The starting design is a helical minibinder of 87 residues that lays its first and fourth helices against a helical face of an HPt domain-containing protein from Paracoccaceae.

Target: MKRKGNEALRPVVQLRTIEPVKVQEETIAALYAQLGPKAAERLLLNAVEELANTLVAMEAAVAGNDLPGLNAAIGSLVPLARKVGLGALEGVAHDLRTCMKRGDDIAAQAVLARILRLGDRSLSKISNIEDMRG

Starting design: SLKLKILNLALESVQEFADAEEKNEETIDKIIESLRKDLKDEGVSEDLTEEVLKEVKEALRKVAKGKSPSVADRDLIKALMKIFKKN

In silico complex, binder last:
Amino acid sequence: MKRKGNEALRPVVQLRTIEPVKVQEETIAALYAQLGPKAAERLLLNAVEELANTLVAMEAAVAGNDLPGLNAAIGSLVPLARKVGLGALEGVAHDLRTCMKRGDDIAAQAVLARILRLGDRSLSKISNIEDMRG
Amino acid sequence: SLKLKILNLALESVQEFADAEEKNEETIDKIIESLRKDLKDEGVSEDLTEEVLKEVKEALRKVAKGKSPSVADRDLIKALMKIFKKN
Repeated sequence: MKRKGNEALRPVVQLRTIEPVKVQEETIAALYAQLGPKAAERLLLNAVEELANTLVAMEAAVAGNDLPGLNAAIGSLVPLARKVGLGALEGVAHDLRTCMKRGDDIAAQAVLARILRLGDRSLSKISNIEDMRG
Repeated sequence: SLKLKILNLALESVQEFADAEEKNEETIDKIIESLRKDLKDEGVSEDLTEEVLKEVKEALRKVAKGKSPSVADRDLIKALMKIFKKN
């Protein structure tokens, strides 16, 4: 069976070609300027760990049908994304909250899948911060 | 900056393996030796290098068994952060 979105079944190409996730360089530069290199690195390391934990928690909440857990994970994700300049991820976290308030389960599933993809790519991007030191 | 660089190199190793034509122990060994060299070039101590390589090697073996590279990345980050907190 062929569908228009035949690439939707297996985004293997996307996994092999990491799509760029934009980190706001001005936000990162401000962290280094305000905190100094050691404190900024510590914040970024903590952010990477928090993001990984949050993504795991979101998947677990969905699997367990744990709506309070999912809401808590969204609440953690928004300020985290803002702190390190992950504007796209922050935006989709807000979209998920809106979909859930509206009771739009189909849209919520789609937005959640996007959050997981963007989040995983953001883990890679933050760890590669040397390309963003200006 | 060194801990972030270690994370970056480790995640690149997982991606390199995910892209490899053959996902066998020989490919894992080549990637691990390349990572060992990169960590040494960055000035990472021998003890920390071996801890990192152990976790990356376990992650690559799980990807070889079908684990998603994205899920392997999350688990690897968590494992590496535990190592960093010990040191």

On helix 1, binder Leu4 rests against target Glu41, Leu44 and Leu45. On helix 4, binder Ile77 and Met81 cover target Val48, Ala52, Leu123, Leu45 and Glu49, flanked by salt bridges from binder Arg74 and Lys85. Every structure and binding outcome here is computed, not measured. Each mutant alters the current lead, the best design so far.

Q: True or false: would K78L favor binding relative to the starting design?

A: True, as predicted. Binder Lys78 on helix 4 only grazes target Ala52, Asn53 and Val56, whereas leucine settles against Ala52 and Asn53. A compact nonpolar group probably covers this patch better than a flexible, charged one. K78L is kept.

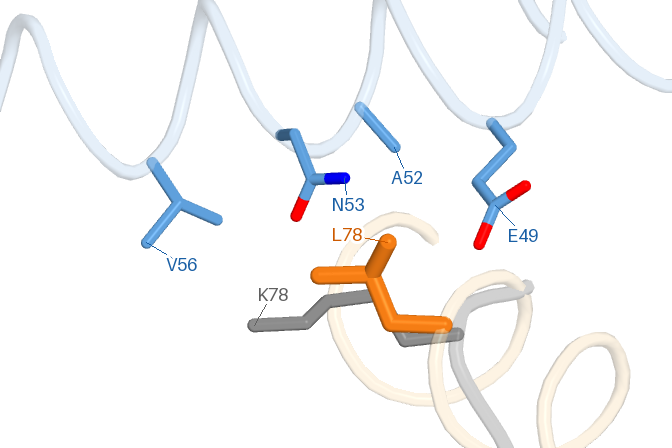
K78L beside target Glu49, Ala52, Asn53 and Val56, with the old side chain gray, the new one orange and target residues blue. Here and below, any dashes link polar atoms that lie close in one sampled model; the text goes by what most predictions agree on, which may be fewer bonds.

Q: What is the expected outcome of N8Y?

A: Binding likely improves. Binder Asn8 on helix 1 touches target Asn128 and hydrogen-bonds to Asp131. Tyrosine gives up that bond but lies across Ser127 and Asn128, and binder Glu12 no longer sits near the like-charged target Asp131. Broader packing and less repulsion may both help. N8Y is kept.

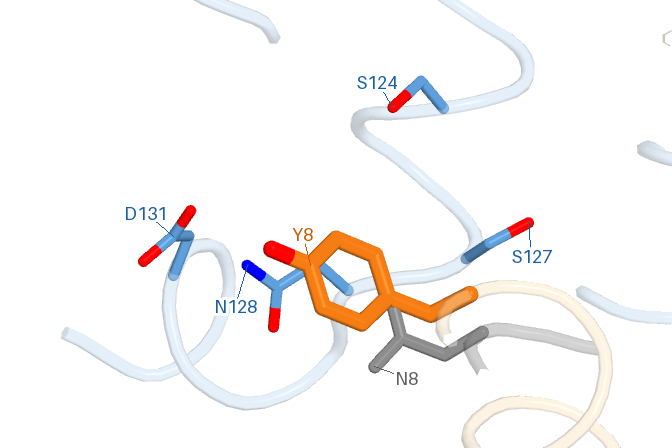
N8Y with target Ser124, Ser127, Asn128 and Asp131.

Q: Does the Q15S mutant outperform the current lead?

A: No, it is predicted to do far worse and is dropped. Neither side chain at this helix 1 position touches the target steadily, so contacts do not explain the result. Serine's weaker preference for helices might matter.

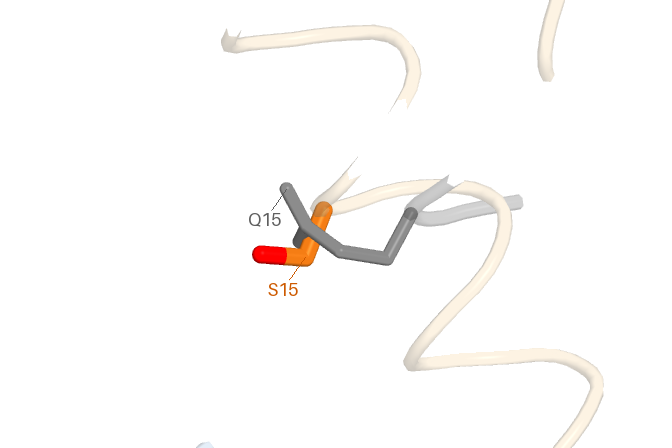
Q15S, with no target residue near enough to draw.

Q: Does binding rise after L7I?

A: Yes, predicted binding rises sharply. Binder Leu7 on helix 1 skims target Leu45, Val48 and Ser127, while isoleucine sits firmly on Val48 and Ser127, suggesting that its branching fits better. Binder Leu11 also gains target Leu123, and binder Ser1 shifts its backbone hydrogen bond from target Glu41 to Glu130. L7I is kept.

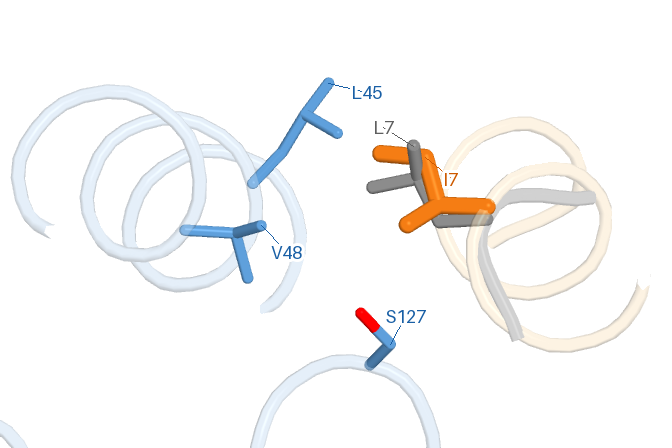
L7I with target Leu45, Val48 and Ser127.

Q: True or false: would L11T favor binding?

A: False; it is predicted to weaken binding and is dropped. Binder Leu11 covers target Leu123 and Ser124, which the shorter, more polar threonine seems unable to reach. Along the same helix, binder Leu4 loses target Leu44 and binder Ile7 loses target Val48.

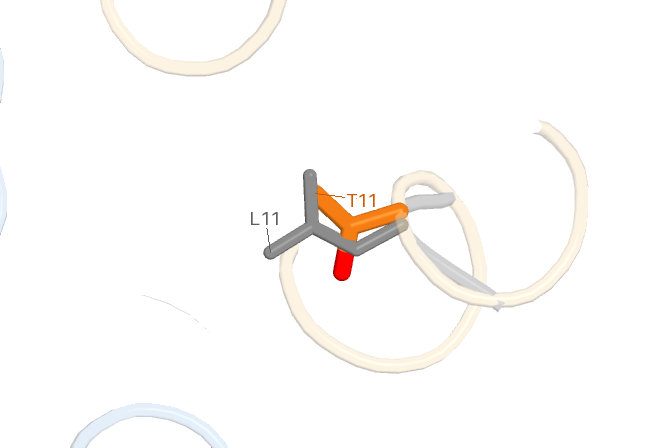
L11T, with the old binder laid onto the new pose and no target residue near enough to draw.

Q: What outcome is expected for R74F?

A: Binding is likely comparable, so the current lead stands. Binder Arg74 lies on target Leu55 and Val56 and forms salt bridges with Glu59 and Asp120. Phenylalanine loses the bridges but adds packing on Ala52, Leu116, Asp120 and Leu123, while binder Ser70 gains a hydrogen bond to target Asp120. Gains and losses appear to cancel.

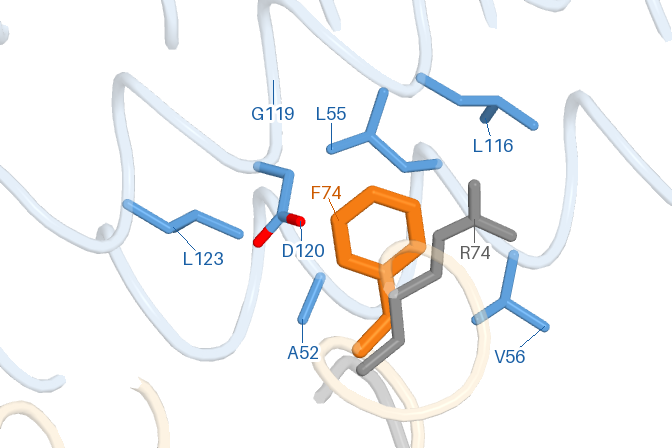
R74F with target Ala52, Leu55, Val56, Leu116, Gly119, Asp120 and Leu123.

Q: Does the M81N mutant beat the current lead?

A: No, it falls far behind in the prediction and is dropped. Binder Met81 on helix 4 spans target Leu45 and Glu49, but asparagine keeps only Glu49. A short amide is probably a poor replacement for nonpolar cover over Leu45.

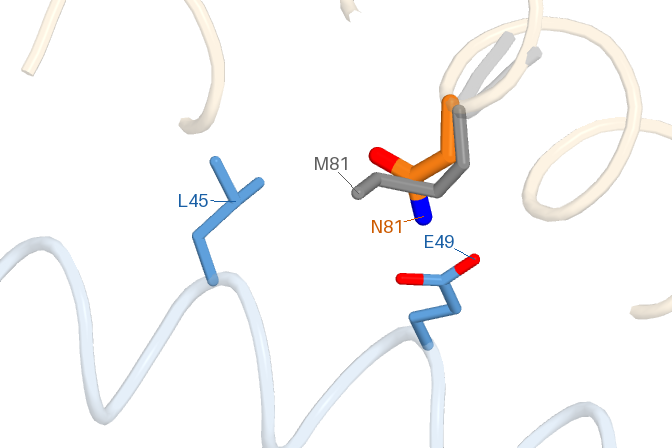
M81N with target Leu45 and Glu49.

Q: Does binding increase with R74L?

A: No, computed binding stays about level, and arginine remains. Leucine forfeits the salt bridges to target Glu59 and Asp120, keeps Leu55 and Val56, and adds Ala52. Nonpolar packing again seems to compensate, perhaps aided by the same hydrogen bond from binder Ser70.

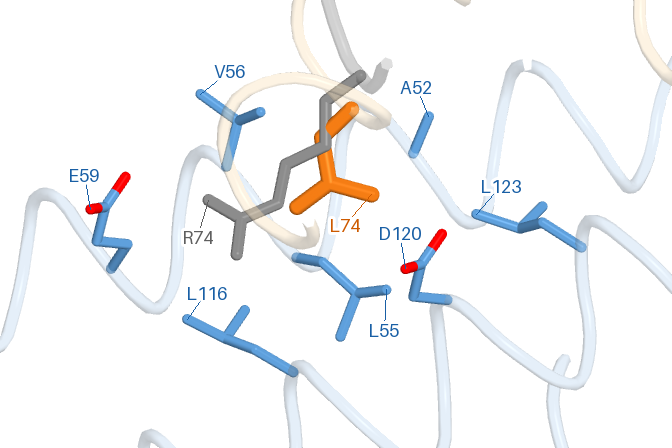
R74L with target Ala52, Leu55, Val56, Glu59, Leu116, Asp120 and Leu123.

Q: True or false: would S1P, R74Q and L78K together favor binding?

A: False; predicted binding is much poorer, and all three are dropped. At the binder's tip, proline touches target Tyr32 and Glu41 but lacks serine's backbone bond to Glu130. Binder Gln74 keeps packing without salt bridges, binder Lys78 only brushes target Asn53, and binder Asp73 nears the like-charged target Asp120. L78K undoes an earlier gain, though its share here is unknown.

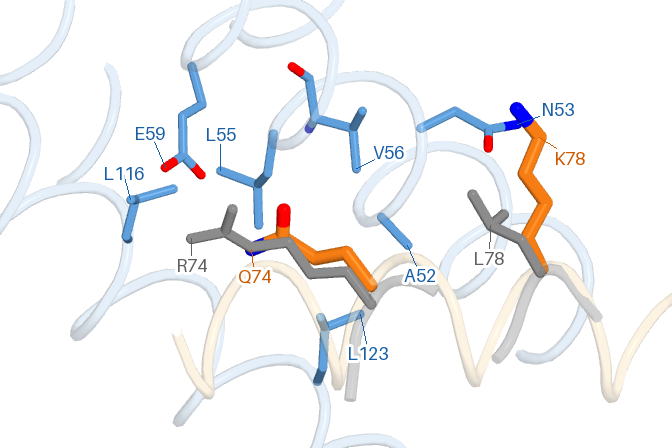
R74Q and L78K with target Ala52, Asn53, Leu55, Val56, Glu59, Leu116 and Leu123.

Q: What is expected from combining K3R, K5Y and I7T?

A: Binding is likely much impaired, and the mutant is dropped. In the current lead, binder Lys3 rests on target Leu45, Lys5 pairs with target Asp131, and Ile7 meets target Val48 and Ser127. The mutant cannot be placed reliably, so its contacts are unknown and no single change can be blamed.

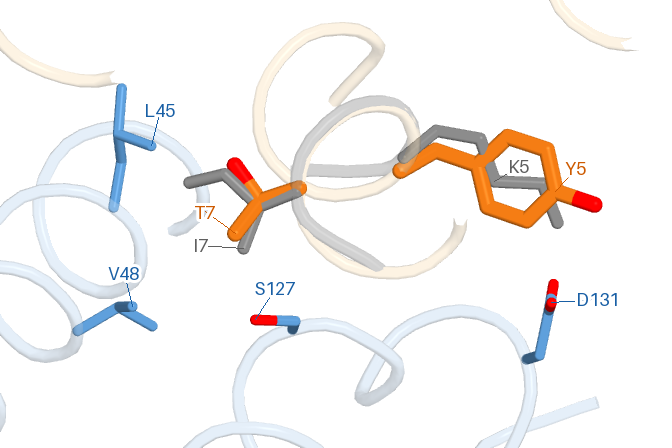
K5Y and I7T laid onto the earlier design's pose, with target Leu45, Val48, Ser127 and Asp131.

Q: Does the R74I mutant surpass the current lead?

A: No, it is predicted to be on par and is not kept. Isoleucine trades arginine's salt bridges and its contact with target Val56 for Ala52 and Leu116, retaining Leu55. This pocket apparently accepts several nonpolar shapes without rewarding them.

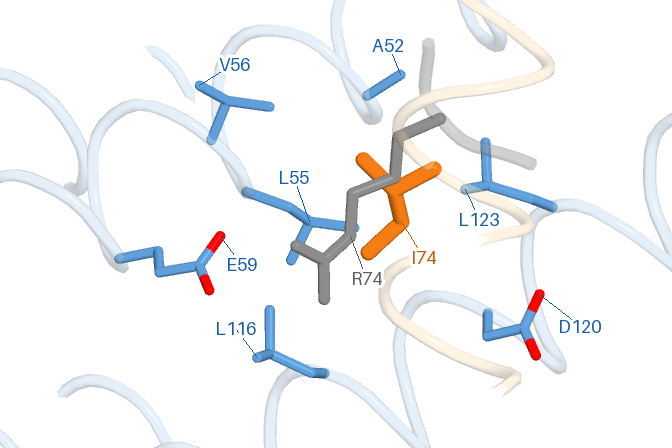
R74I with target Ala52, Leu55, Val56, Glu59, Leu116, Asp120 and Leu123.

Q: Does binding go up after I7Y?

A: No, predicted binding falls steeply, and isoleucine stays. The mutant has no dependable placement on the target. The ring may be too bulky for the space that binder Ile7 fills against target Val48 and Ser127.

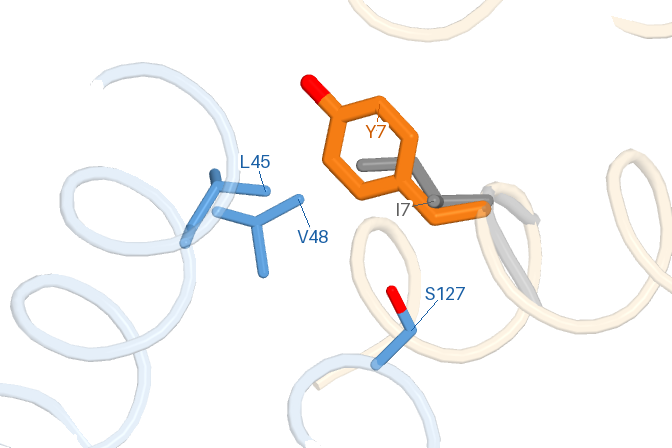
I7Y laid onto the earlier design's pose, with target Leu45, Val48 and Ser127.

Q: True or false: would L4Y, Y8K and E12D together favor binding?

A: False; they are computed to disfavor it strongly and are dropped. Binder Tyr4 keeps target Leu44 and Leu45, adds Ser127 and Ile129, and hydrogen-bonds to the Ile126 backbone. But binder Lys8 only skims target Ser127 and Asn128, where tyrosine lay firmly, and Asp12 loses glutamate's faint touch on target Ser124. Added contacts at one position do not guarantee a better whole.

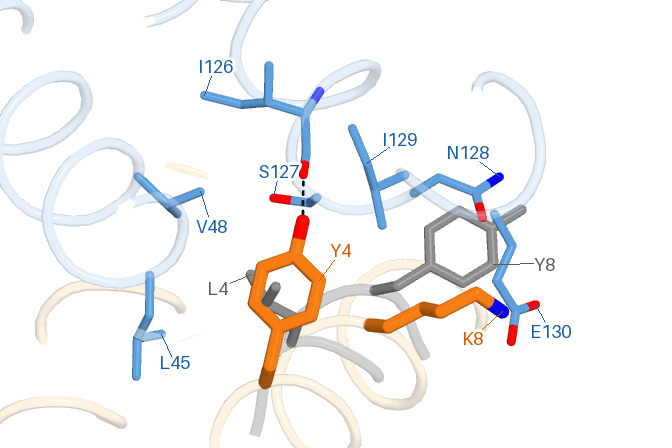
L4Y and Y8K with target Leu45, Val48, Ile126, Ser127, Asn128, Ile129 and Glu130.

Q: What outcome should be expected for L78E?

A: Binding is likely impaired, so leucine stays. Glutamate abandons target Ala52 and Asn53 and just brushes Glu49, another acid. With both lysine and glutamate trailing leucine, this position seems to prefer nonpolar packing to either charge.

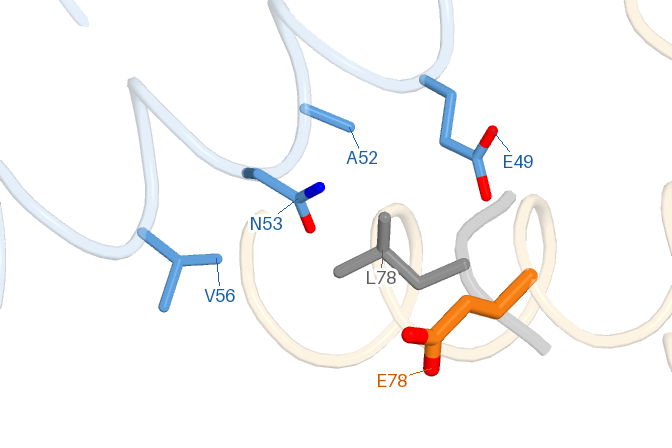
L78E with target Glu49, Ala52, Asn53 and Val56.

Q: Does the mutant with K3E, I77V and K85R outperform the current lead?

A: Yes, it is predicted to, and all three changes are kept. Binder Glu3 still rests on target Leu45, Val77 holds target Val48 and Ala52 while losing Leu123, and Arg85 preserves the salt bridge to target Glu49. These contacts do not account for the gain, and no change earns the credit alone.

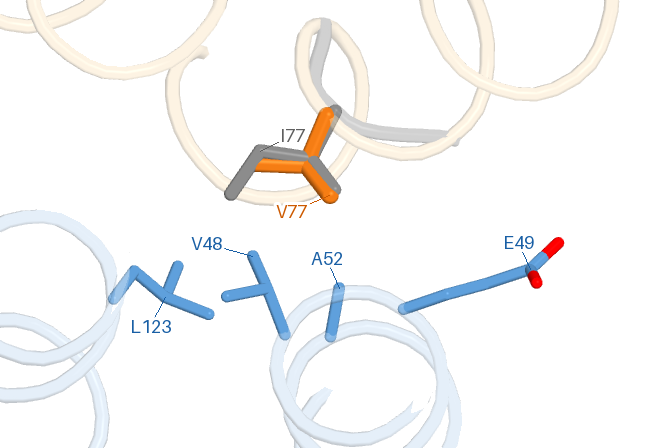
I77V with target Val48, Glu49, Ala52 and Leu123.

Q: Does binding rise after E3Q?

A: No, modelled binding drops sharply, and glutamate stays. Both side chains lie on target Leu45, but binder Lys5 loses its salt bridge to target Asp131, and binder Ser1 swaps its backbone bond from target Glu130 to Glu41. In this design, the negative charge may help position the start of helix 1.

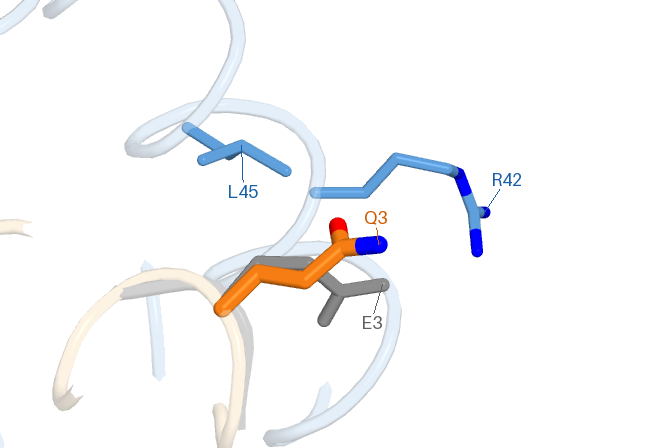
E3Q with target Arg42 and Leu45.

The best design carries K3E, L7I, N8Y, I77V, K78L and K85R. It is predicted to bind far better than the start, with a confidently modelled interface.

Final design: SLELKIIYLALESVQEFADAEEKNEETIDKIIESLRKDLKDEGVSEDLTEEVLKEVKEALRKVAKGKSPSVADRDLVLALMKIFRKN

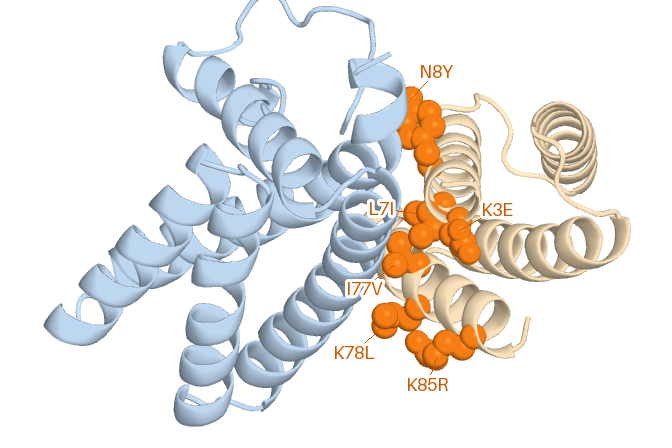
The final complex, with the target pale blue, the binder pale orange and side chains that differ from the start as orange spheres.

For this target, the predictions favor well-fitted packing from both helices. On binder helix 1, they favor isoleucine at 7 against target Val48, tyrosine at 8 over target Ser127 and Asn128, and leucine at 11 on target Leu123. On helix 4, they favor leucine at 78 against target Ala52 and methionine at 81 over target Leu45. Binder position 74 accepts arginine or a sizable nonpolar group about equally. The best design also retains Leu4 and Val77 for packing, and Lys5 and Arg85 for salt bridges to target acids.

The predictions argue against tyrosine at binder position 7, short polar groups at 11 or 81, either charge at 78, glutamine in place of Glu3, and serine at 15, even though that position makes no steady target contact.